Side-chain replacements in a minibinder against ribosomal protein eL31

Target, large ribosomal subunit protein eL31 from Caldivirga: MSSNEIILTINLRDVKEASRRIRAPYAARFIKRIIARYVKVDEDKVKLNENLNNLLWSRGIQKPPSRIKVKVTKREDGSVLVEYQG

Starting minibinder, 93 residues: SEEALHEAVMARFEAAMLRKGFDVLADVPGRRIGDTNIYEGAFIARPIGASDDKMIIFRYLRVLDGNRFVARAWKESDPEGRVFVTVEGEVPQ

Here is the predicted structure of the unmutated complex.
Amino acid sequence: MSSNEIILTINLRDVKEASRRIRAPYAARFIKRIIARYVKVDEDKVKLNENLNNLLWSRGIQKPPSRIKVKVTKREDGSVLVEYQG
Amino acid sequence: SEEALHEAVMARFEAAMLRKGFDVLADVPGRRIGDTNIYEGAFIARPIGASDDKMIIFRYLRVLDGNRFVARAWKESDPEGRVFVTVEGEVPQ
């Protein structure tokens, strides 16, 4: 794999089962935890980019897809950027 | 396609892991190892009902044999690499 860039597919079943009220913040936290675990960094180092945040906080998260693809990039400052791919 | 093959492999892993009491939460598509016909990937699973701090990284290898695939996964944390699950199926057209 590339040392600083990978693609993951994330299963959103837990997000779909969460209540509508908490679904957006839950999804954001769920994604960050998965990425933090896989890349082996603290969760607070994981940043979701604007297009992923727009997806999660838009009306579309009320009926989320079963899976999403994200691109994960390790930056020089130690942060990890997560971008929506589809 | 390679995407369809990956999806088929992961569907088999998801079913096998569920029978072992694990939910598969995420996966990373395989990359070919050197010049071989072996692809290595990963997935992340959590015991059913467990908190997110119980997420486990699994590594897997996938090999094609004609129109069939065979794949095996092991816990990344297992220093002996003992096979946790093995799956097989038909390569999608």
């Amino acid at each position: 794999m590339s040392s600083n860039e990978i693609i993951l597919t994330i299963n959103l079943r837990d997000v779909k089962e969460a209540s509508r009220r908490i679904r957006a913040p839950y999804a954001a936290r769920f994604i960050k935890r998965i990425i933090a675990r896989y890349v082996k960094v603290d969760e607070d180092k994981v940043k979701l980019n604007e297009n992923l945040n727009n997806l999660l906080w838009s009306r579309g998260i009320q009926k989320p897809p079963s899976r999403i693809k994200v691109k994960v990039t390790k930056r020089e400052d130690g942060s990890v950027l997560v971008e929506y791919q589809g | 396609s390679e995407e369809a093959l990956h999806e088929a492999v992961m569907a088999r892993f998801e079913a096998a892991m569920l029978r072992k009491g694990f939910d598969v939460l995420a996966d990373v598509p395989g990359r070919r190892i050197g010049d071989t016909n072996i692809y290595e990937g990963a997935f992340i699973a959590r015991p059913i009902g467990a908190s997110d701090d119980k997420m486990i990284i699994f590594r897997y290898l996938r090999v094609l044999d004609g129109n069939r695939f065979v794949a095996r996964a092991w816990k990344e944390s297992d220093p002996e690499g003992r096979v946790f699950v093995t799956v097989e199926g038909e390569v999608p057209q």

The site comprised a target strand and the helical surface beside it. Binder L25 and D27 formed backbone hydrogen bonds with target N11 and T9, while binder A26 and V28 rested against target I10 and L8. Binder V28, A42, I44, I57 and R59 surrounded target Y38, and binder M55 lay across target R33, I34 and R37. Salt bridges joined binder E3, E14, D23, R46, D52 and E76 to target K69, R67, R13, D14, R33 and K40, respectively.

All structures and binding outcomes here were computational predictions, and none came from an assay. Every replacement was made in the binder, and each design was compared with the parent sequence, meaning the best one so far.

1. V83P made the binder more likely to bind, by the model. Neither valine nor proline at this loop position kept contact with the target, so the interface did not explain the gain. Proline restricts the backbone and may have steadied the loop. This design became the parent sequence.

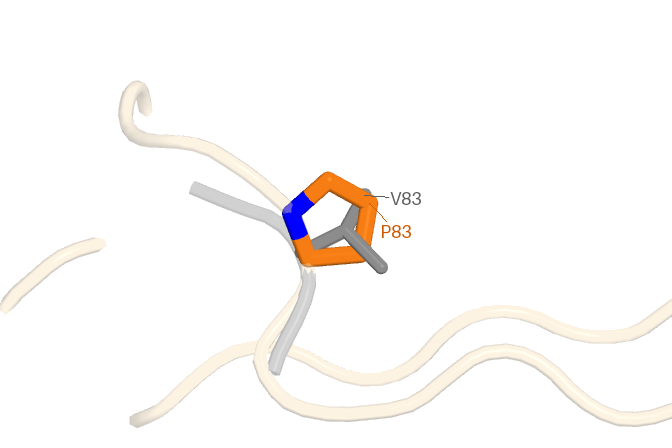
V83P, with no target residue near enough to draw; close-ups show the old side chain in gray, the new one in orange and any target residues in blue. Dashes in these pictures mark polar contacts in a single prediction; the text follows the consensus of the predictions, so the two can differ.

2. A4R+A50G+S77T left the predicted chance of binding about the same. Binder position 4 in the first helix and loop positions 50 and 77 had no lasting contact with the target before or after. Binder D52 ceased to sit near the like-charged target D14, without evident benefit. The parent sequence was kept.

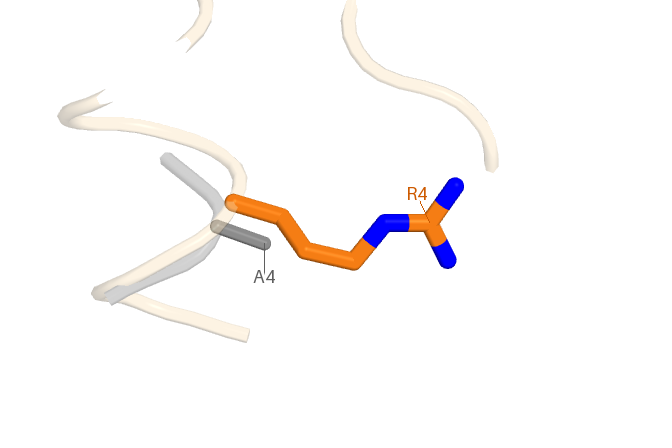
A4R, with no target residue within drawing distance.

3. With L25V+R31E+I44L, the model rated binding less likely. Binder V25 kept the backbone bond to target N11 and added packing against target F30 and I34, while binder L44 reached target R37 as well as Y38. However, binder M55 lost its packing against R37, and position 31 lost a glancing contact with target M1. Leucine may have competed with M55 for space, though its effect was not isolated.

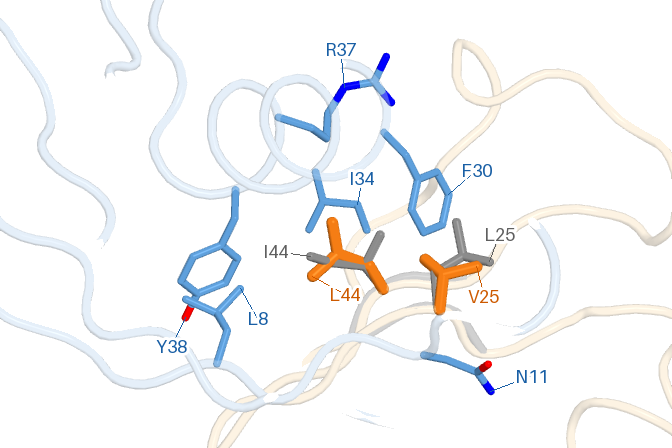
L25V+I44L with target L8, N11, F30, I34, R37 and Y38.

4. E3D+E14R+I44W was far less likely to bind, and the model could not place it reliably on the target. In the parent sequence, helix residues E3 and E14 paired with target K69 and R67, and binder I44 lay against target Y38. Shortening one acid, reversing the other's charge and crowding the tyrosine with tryptophan were all plausible causes.

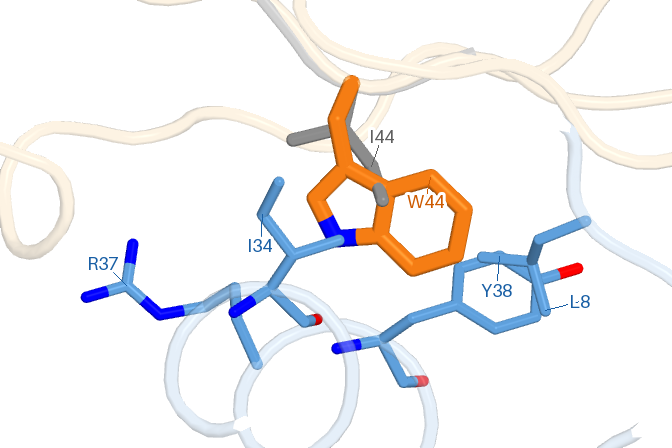
I44W, laid onto the parent sequence's pose, with target L8, I34, R37 and Y38.

5. Binding became far less likely in the model with D27H+R31Q+I57Q. Binder H27 kept the backbone bond to target T9 and also leaned against it, while Q31 gave up the faint contact with target M1. Binder Q57 still met target Y38 but no longer R37, and Y38 lost both its packing with binder A42 and its hydrogen bond from binder R59. A polar amide at 57 may have disturbed this largely nonpolar cluster.

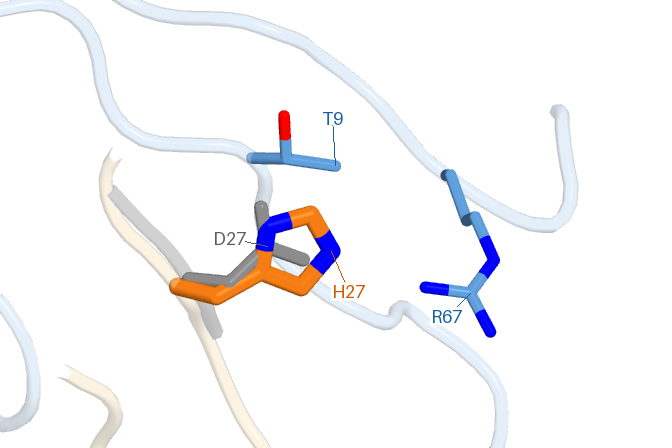
D27H with target T9 and R67.

6. V28F+I44M+M55I sharply lowered the predicted likelihood of binding. Binder F28 still met target L8 and Y38, and binder M44 spread to target I34 and R37, but binder I55 retained only R37. Binder A42 and R59 lost their contacts with Y38, and binder I57 came away from R37. New links from binder V24 to target N11 and binder D27 to target R67 did not compensate. The larger and longer side chains may have overfilled the space around Y38.

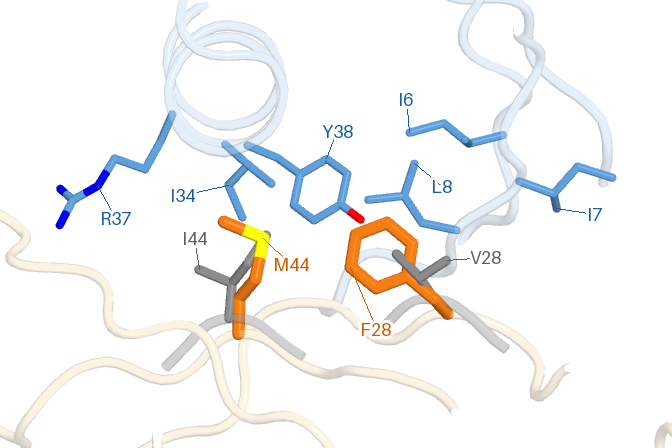
V28F+I44M among target I6, I7, L8, I34, R37 and Y38.

7. The G30L design was less likely to bind, by the model. This binder loop position held no contact with the target as either residue, although neighbouring P29 gained packing against target I7. The contacts did not explain the decline; the loop may have needed a backbone shape that glycine adopts more easily.

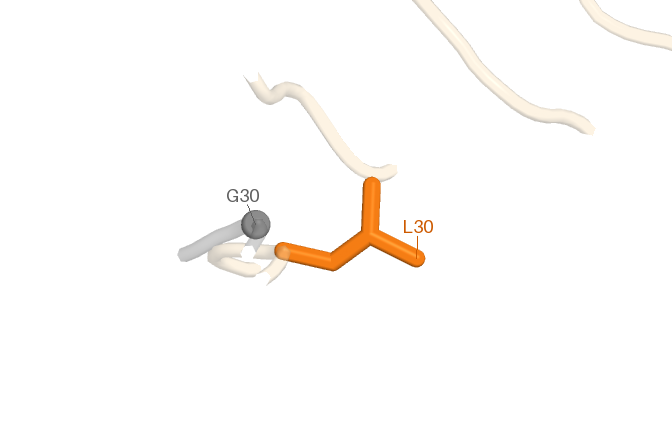
G30L, with no target residue close enough to show.

8. R31E+I56T+R62A was about as likely to bind as the parent sequence, by the model, and was not carried forward. Binder R31 and I56 had only grazed target M1 and R37, and their replacements lost those contacts. Position 62, on the binder's third strand, stayed out of the interface. The tolerance of R31E here pointed toward L25V or I44L as the liability in design 3.

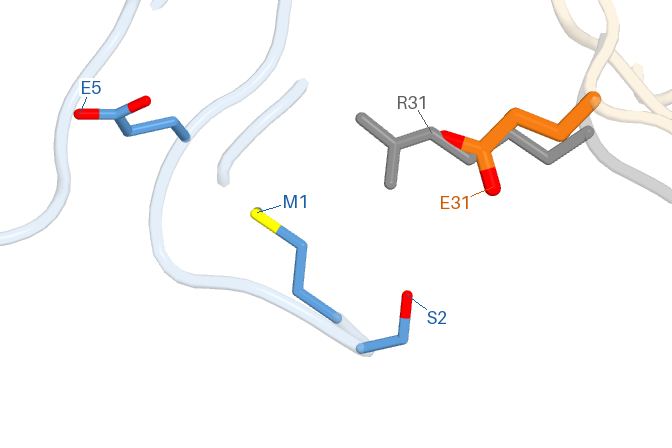
R31E with target M1, S2 and E5.

9. The model found A15P+P29L+I44V neither more nor less likely to bind. Binder P29 had only brushed target I7, whereas L29 packed against it and formed a backbone hydrogen bond with it. Binder V44 still met target Y38, and position 15 remained outside the interface. Proline at 15 may have strained the first helix and offset a gain at 29, but the effects were not separated. The parent sequence stayed.

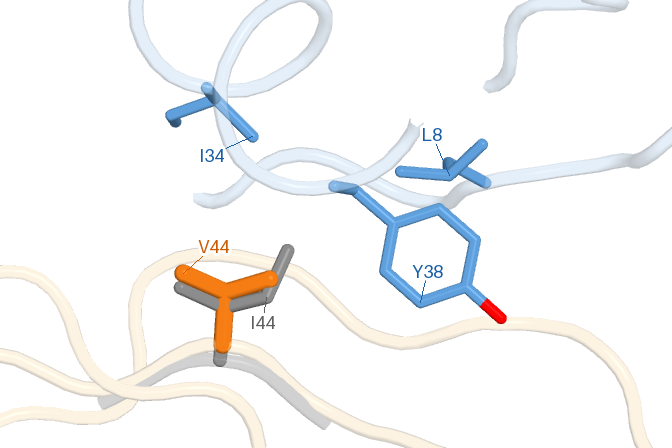
I44V with target L8, I34 and Y38.

10. I57R alone made predicted binding far less likely. Isoleucine on the binder's third strand had rested against target R37 and Y38. Arginine kept contact with Y38 and hydrogen bonded to it, but left R37 and brought a positive charge near target K40, while binder R59 lost its own bond to Y38. The position appeared to need a compact nonpolar side chain more than extra hydrogen bonds.

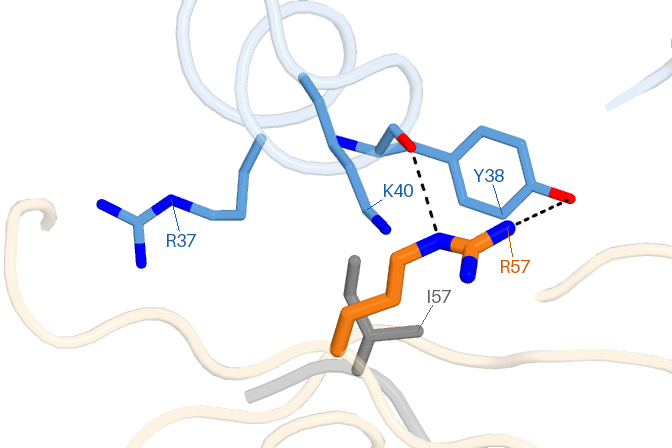
I57R with target R37, Y38 and K40.

11. For L25V+D52E+W74Y, the computed chance of binding fell. Binder E52 added a salt bridge to target R33, a hydrogen bond to target Y26 and packing against target F30, though it remained near the like-charged target D14. Binder V25 kept its backbone bond and gained target I34, and position 74 stayed clear of the target. These added contacts did not explain the loss, but L25V had also been present in the decline of design 3.

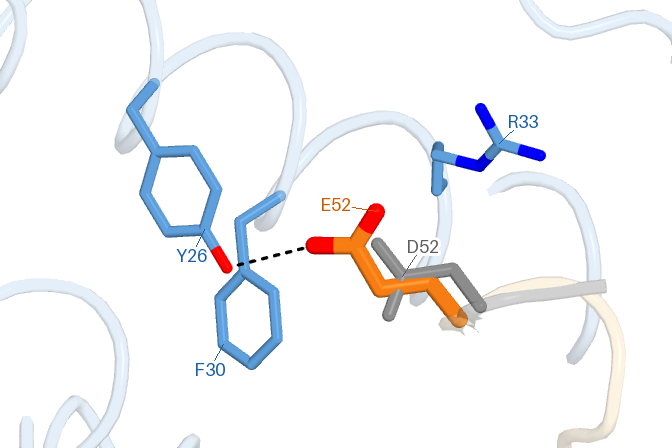
D52E with target Y26, F30 and R33.

12. A26Y+I44V+E76W was far less likely to bind, by the model, which found no dependable arrangement for the complex. Binder A26 had fitted against target I10, where tyrosine may have been too large, and E76W removed the acid that paired with target K40. Since I44V had been tolerated in design 9, the other replacements were the likelier causes.

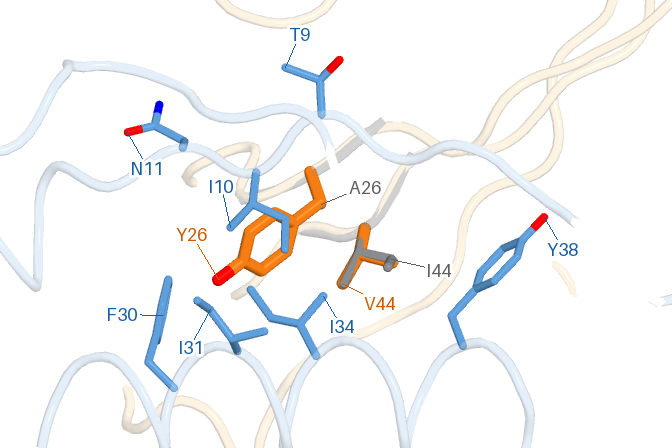
A26Y+I44V, overlaid on the parent sequence's pose, with target T9, I10, N11, F30, I31, I34 and Y38.

13. Predicted binding was essentially unchanged by D27N+A50G+I57V, and the parent sequence was retained. Binder N27 preserved the bond to target T9, which ran through the backbone and so needed no acidic side chain. Binder G50 remained out of contact. Binder V57 still covered target R37 and Y38, suggesting that a smaller branched hydrocarbon could do the work of isoleucine.

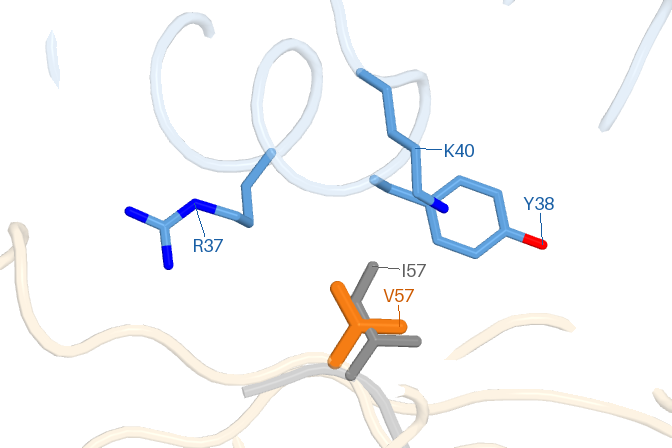
I57V with target R37, Y38 and K40.

14. R31D+I44Q+R59D left the binder far less likely to bind in the model, with no trustworthy placement on the target. Binder R31 had been marginal to the interface, but I44 had packed against target Y38 and binder R59 had hydrogen bonded to it. A polar amide and a short acid probably suited the tyrosine's surroundings poorly, although neither was tested alone.

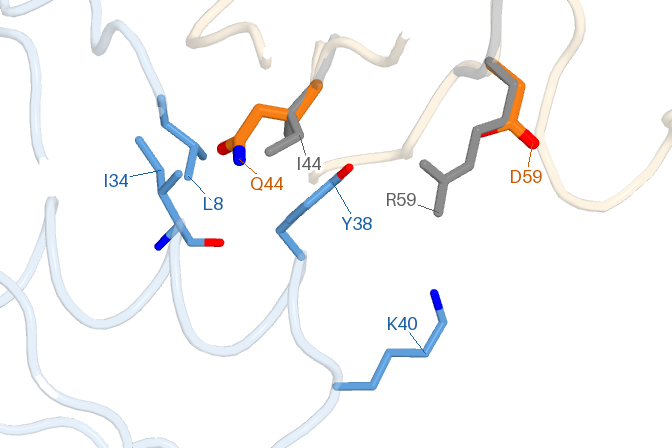
R59D+I44Q, superimposed on the parent sequence's pose, with target L8, I34, Y38 and K40.

15. A42W made no appreciable difference to the modelled likelihood of binding and was not adopted. Tryptophan on the binder's second strand lay against target Y38, as alanine had, while binder R59 lost its hydrogen bond to Y38 and moved from the like-charged target K40. Position 42 evidently had room for bulk, and the R59 bond did not appear indispensable.

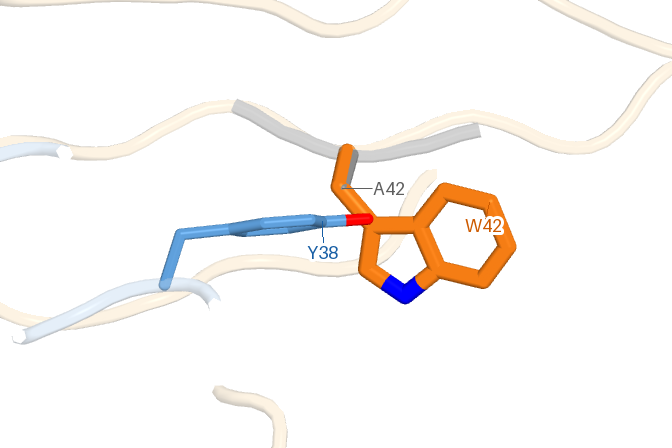
A42W beside target Y38.

16. By the model, D27E+D52P+M55I was less likely to bind. Binder E27 kept its backbone bond and gained a salt bridge to target R67, and binder I55 retained the contacts of methionine. Binder P52 only skimmed target R33, which now paired with binder D53, and the bridge from binder E3 to target K69 disappeared. That loss, or a loop stiffened by proline and isoleucine, may have outweighed the new charge pairs.

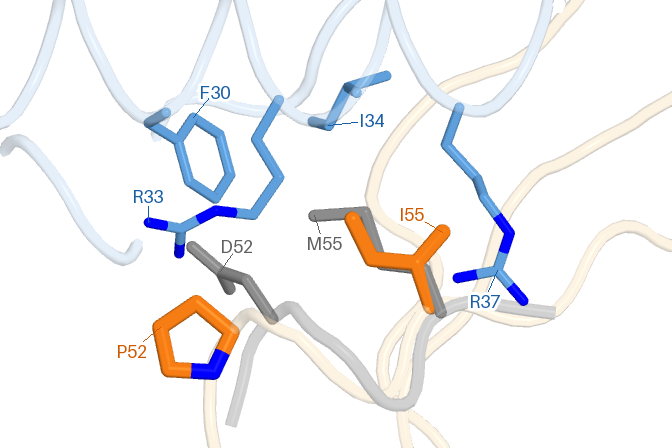
M55I+D52P with target F30, R33, I34 and R37.

17. E14N+D23E+E76Y greatly reduced the predicted chance of binding, and the binder's position became uncertain. The original acids had paired with target R67, R13 and K40, respectively. Asparagine and tyrosine removed charge, while glutamate kept it at a longer reach. The result suggested that these salt bridges mattered collectively, without showing which mattered most.

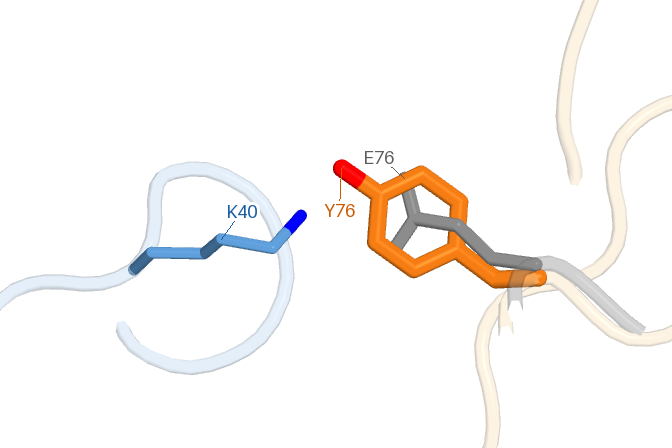
E76Y, laid onto the parent sequence's pose, with target K40.

18. With D27S+D52L+I57V, the model judged binding about as likely as before, so the parent sequence stood. Binder S27 maintained the backbone bond to target T9. Binder L52 lay against target F30 and R33, and binder D53 formed a salt bridge with R33. Binder V57 met only target Y38, against which binder R59 now also packed. Neither 27 nor 52 seemed to require an acid in this setting.

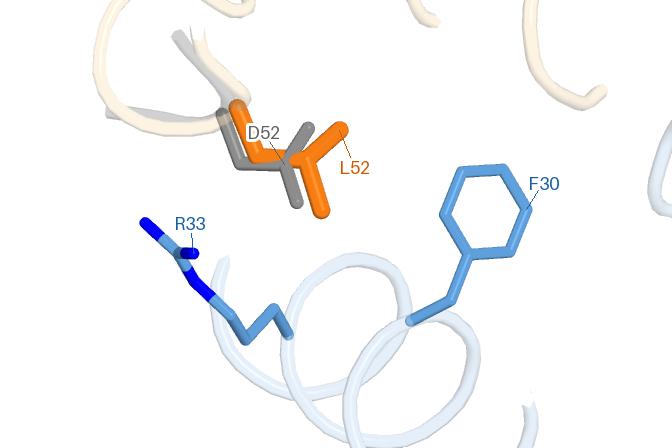
D52L with target F30 and R33.

19. H6N+P29L+G81R was far more likely to bind, by the model, and became the parent sequence. Binder L29 turned proline's faint contact with target I7 into packing and a backbone hydrogen bond, extending the strand pairing; unlike proline, leucine has a backbone NH to donate. Binder positions 6, in the first helix, and 81, in a loop, had no persistent target contact before or after. P29L offered the clearest structural explanation, but it had made the same contacts in design 9 without a net gain, so the credit belonged to the combination.

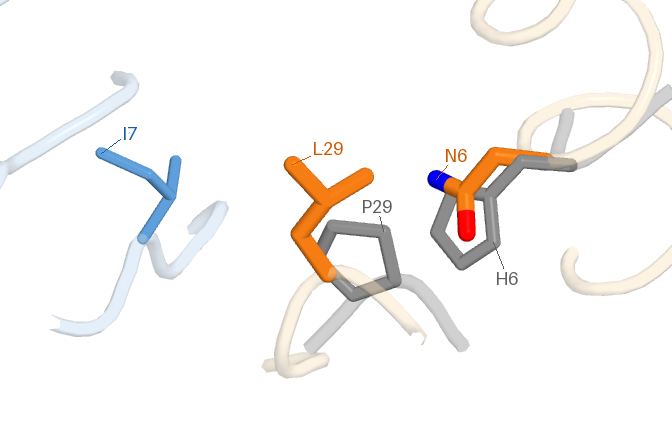
P29L+H6N with target I7.

The best design overall was design 19, which carried H6N+P29L+G81R+V83P. It was far more likely to bind than the starting minibinder, by the model, and its interface was predicted with confidence.

Final sequence: SEEALNEAVMARFEAAMLRKGFDVLADVLGRRIGDTNIYEGAFIARPIGASDDKMIIFRYLRVLDGNRFVARAWKESDPERRPFVTVEGEVPQ

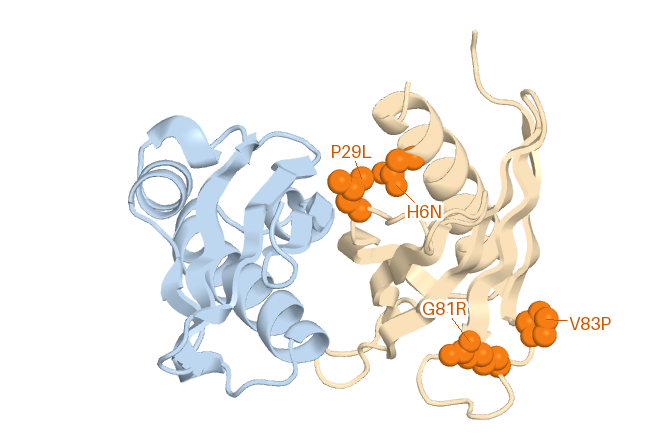
The whole final complex, with the target in pale blue, the binder in pale orange and side chains that differ from the start as orange spheres.

The predictions favored a binder that paired its backbone with the target strand, through binder positions 25, 27 and 29 opposite target N11, T9 and I7. The best design had leucine at 25 and 29, and position 27 accepted aspartate, asparagine or serine. Beside this pairing, the favored surface was nonpolar and modest in size: binder A26 against target I10, and binder V28 with isoleucine or valine at 44 and 57 around target Y38. Binder position 42 accepted alanine or tryptophan, and flexible M55 covered the target helix. The best design also kept binder acids at 3, 14, 23 and 76 facing the target's basic residues, and binder R46 facing target D14. Away from the interface, binder P83 helped on its own, while N6 and R81 were tested only together with L29.

The clearest replacements to avoid were I57R and G30L, each unfavorable alone. Combined replacements also argued, less directly, against bulky residues at binder positions 26, 28 and 44, glutamine at 44 or 57, L25V, M55I, and removal of the acids at 14 and 76. Added contacts did not reliably improve predicted binding, particularly when the existing fit around target R37 and Y38 was disturbed.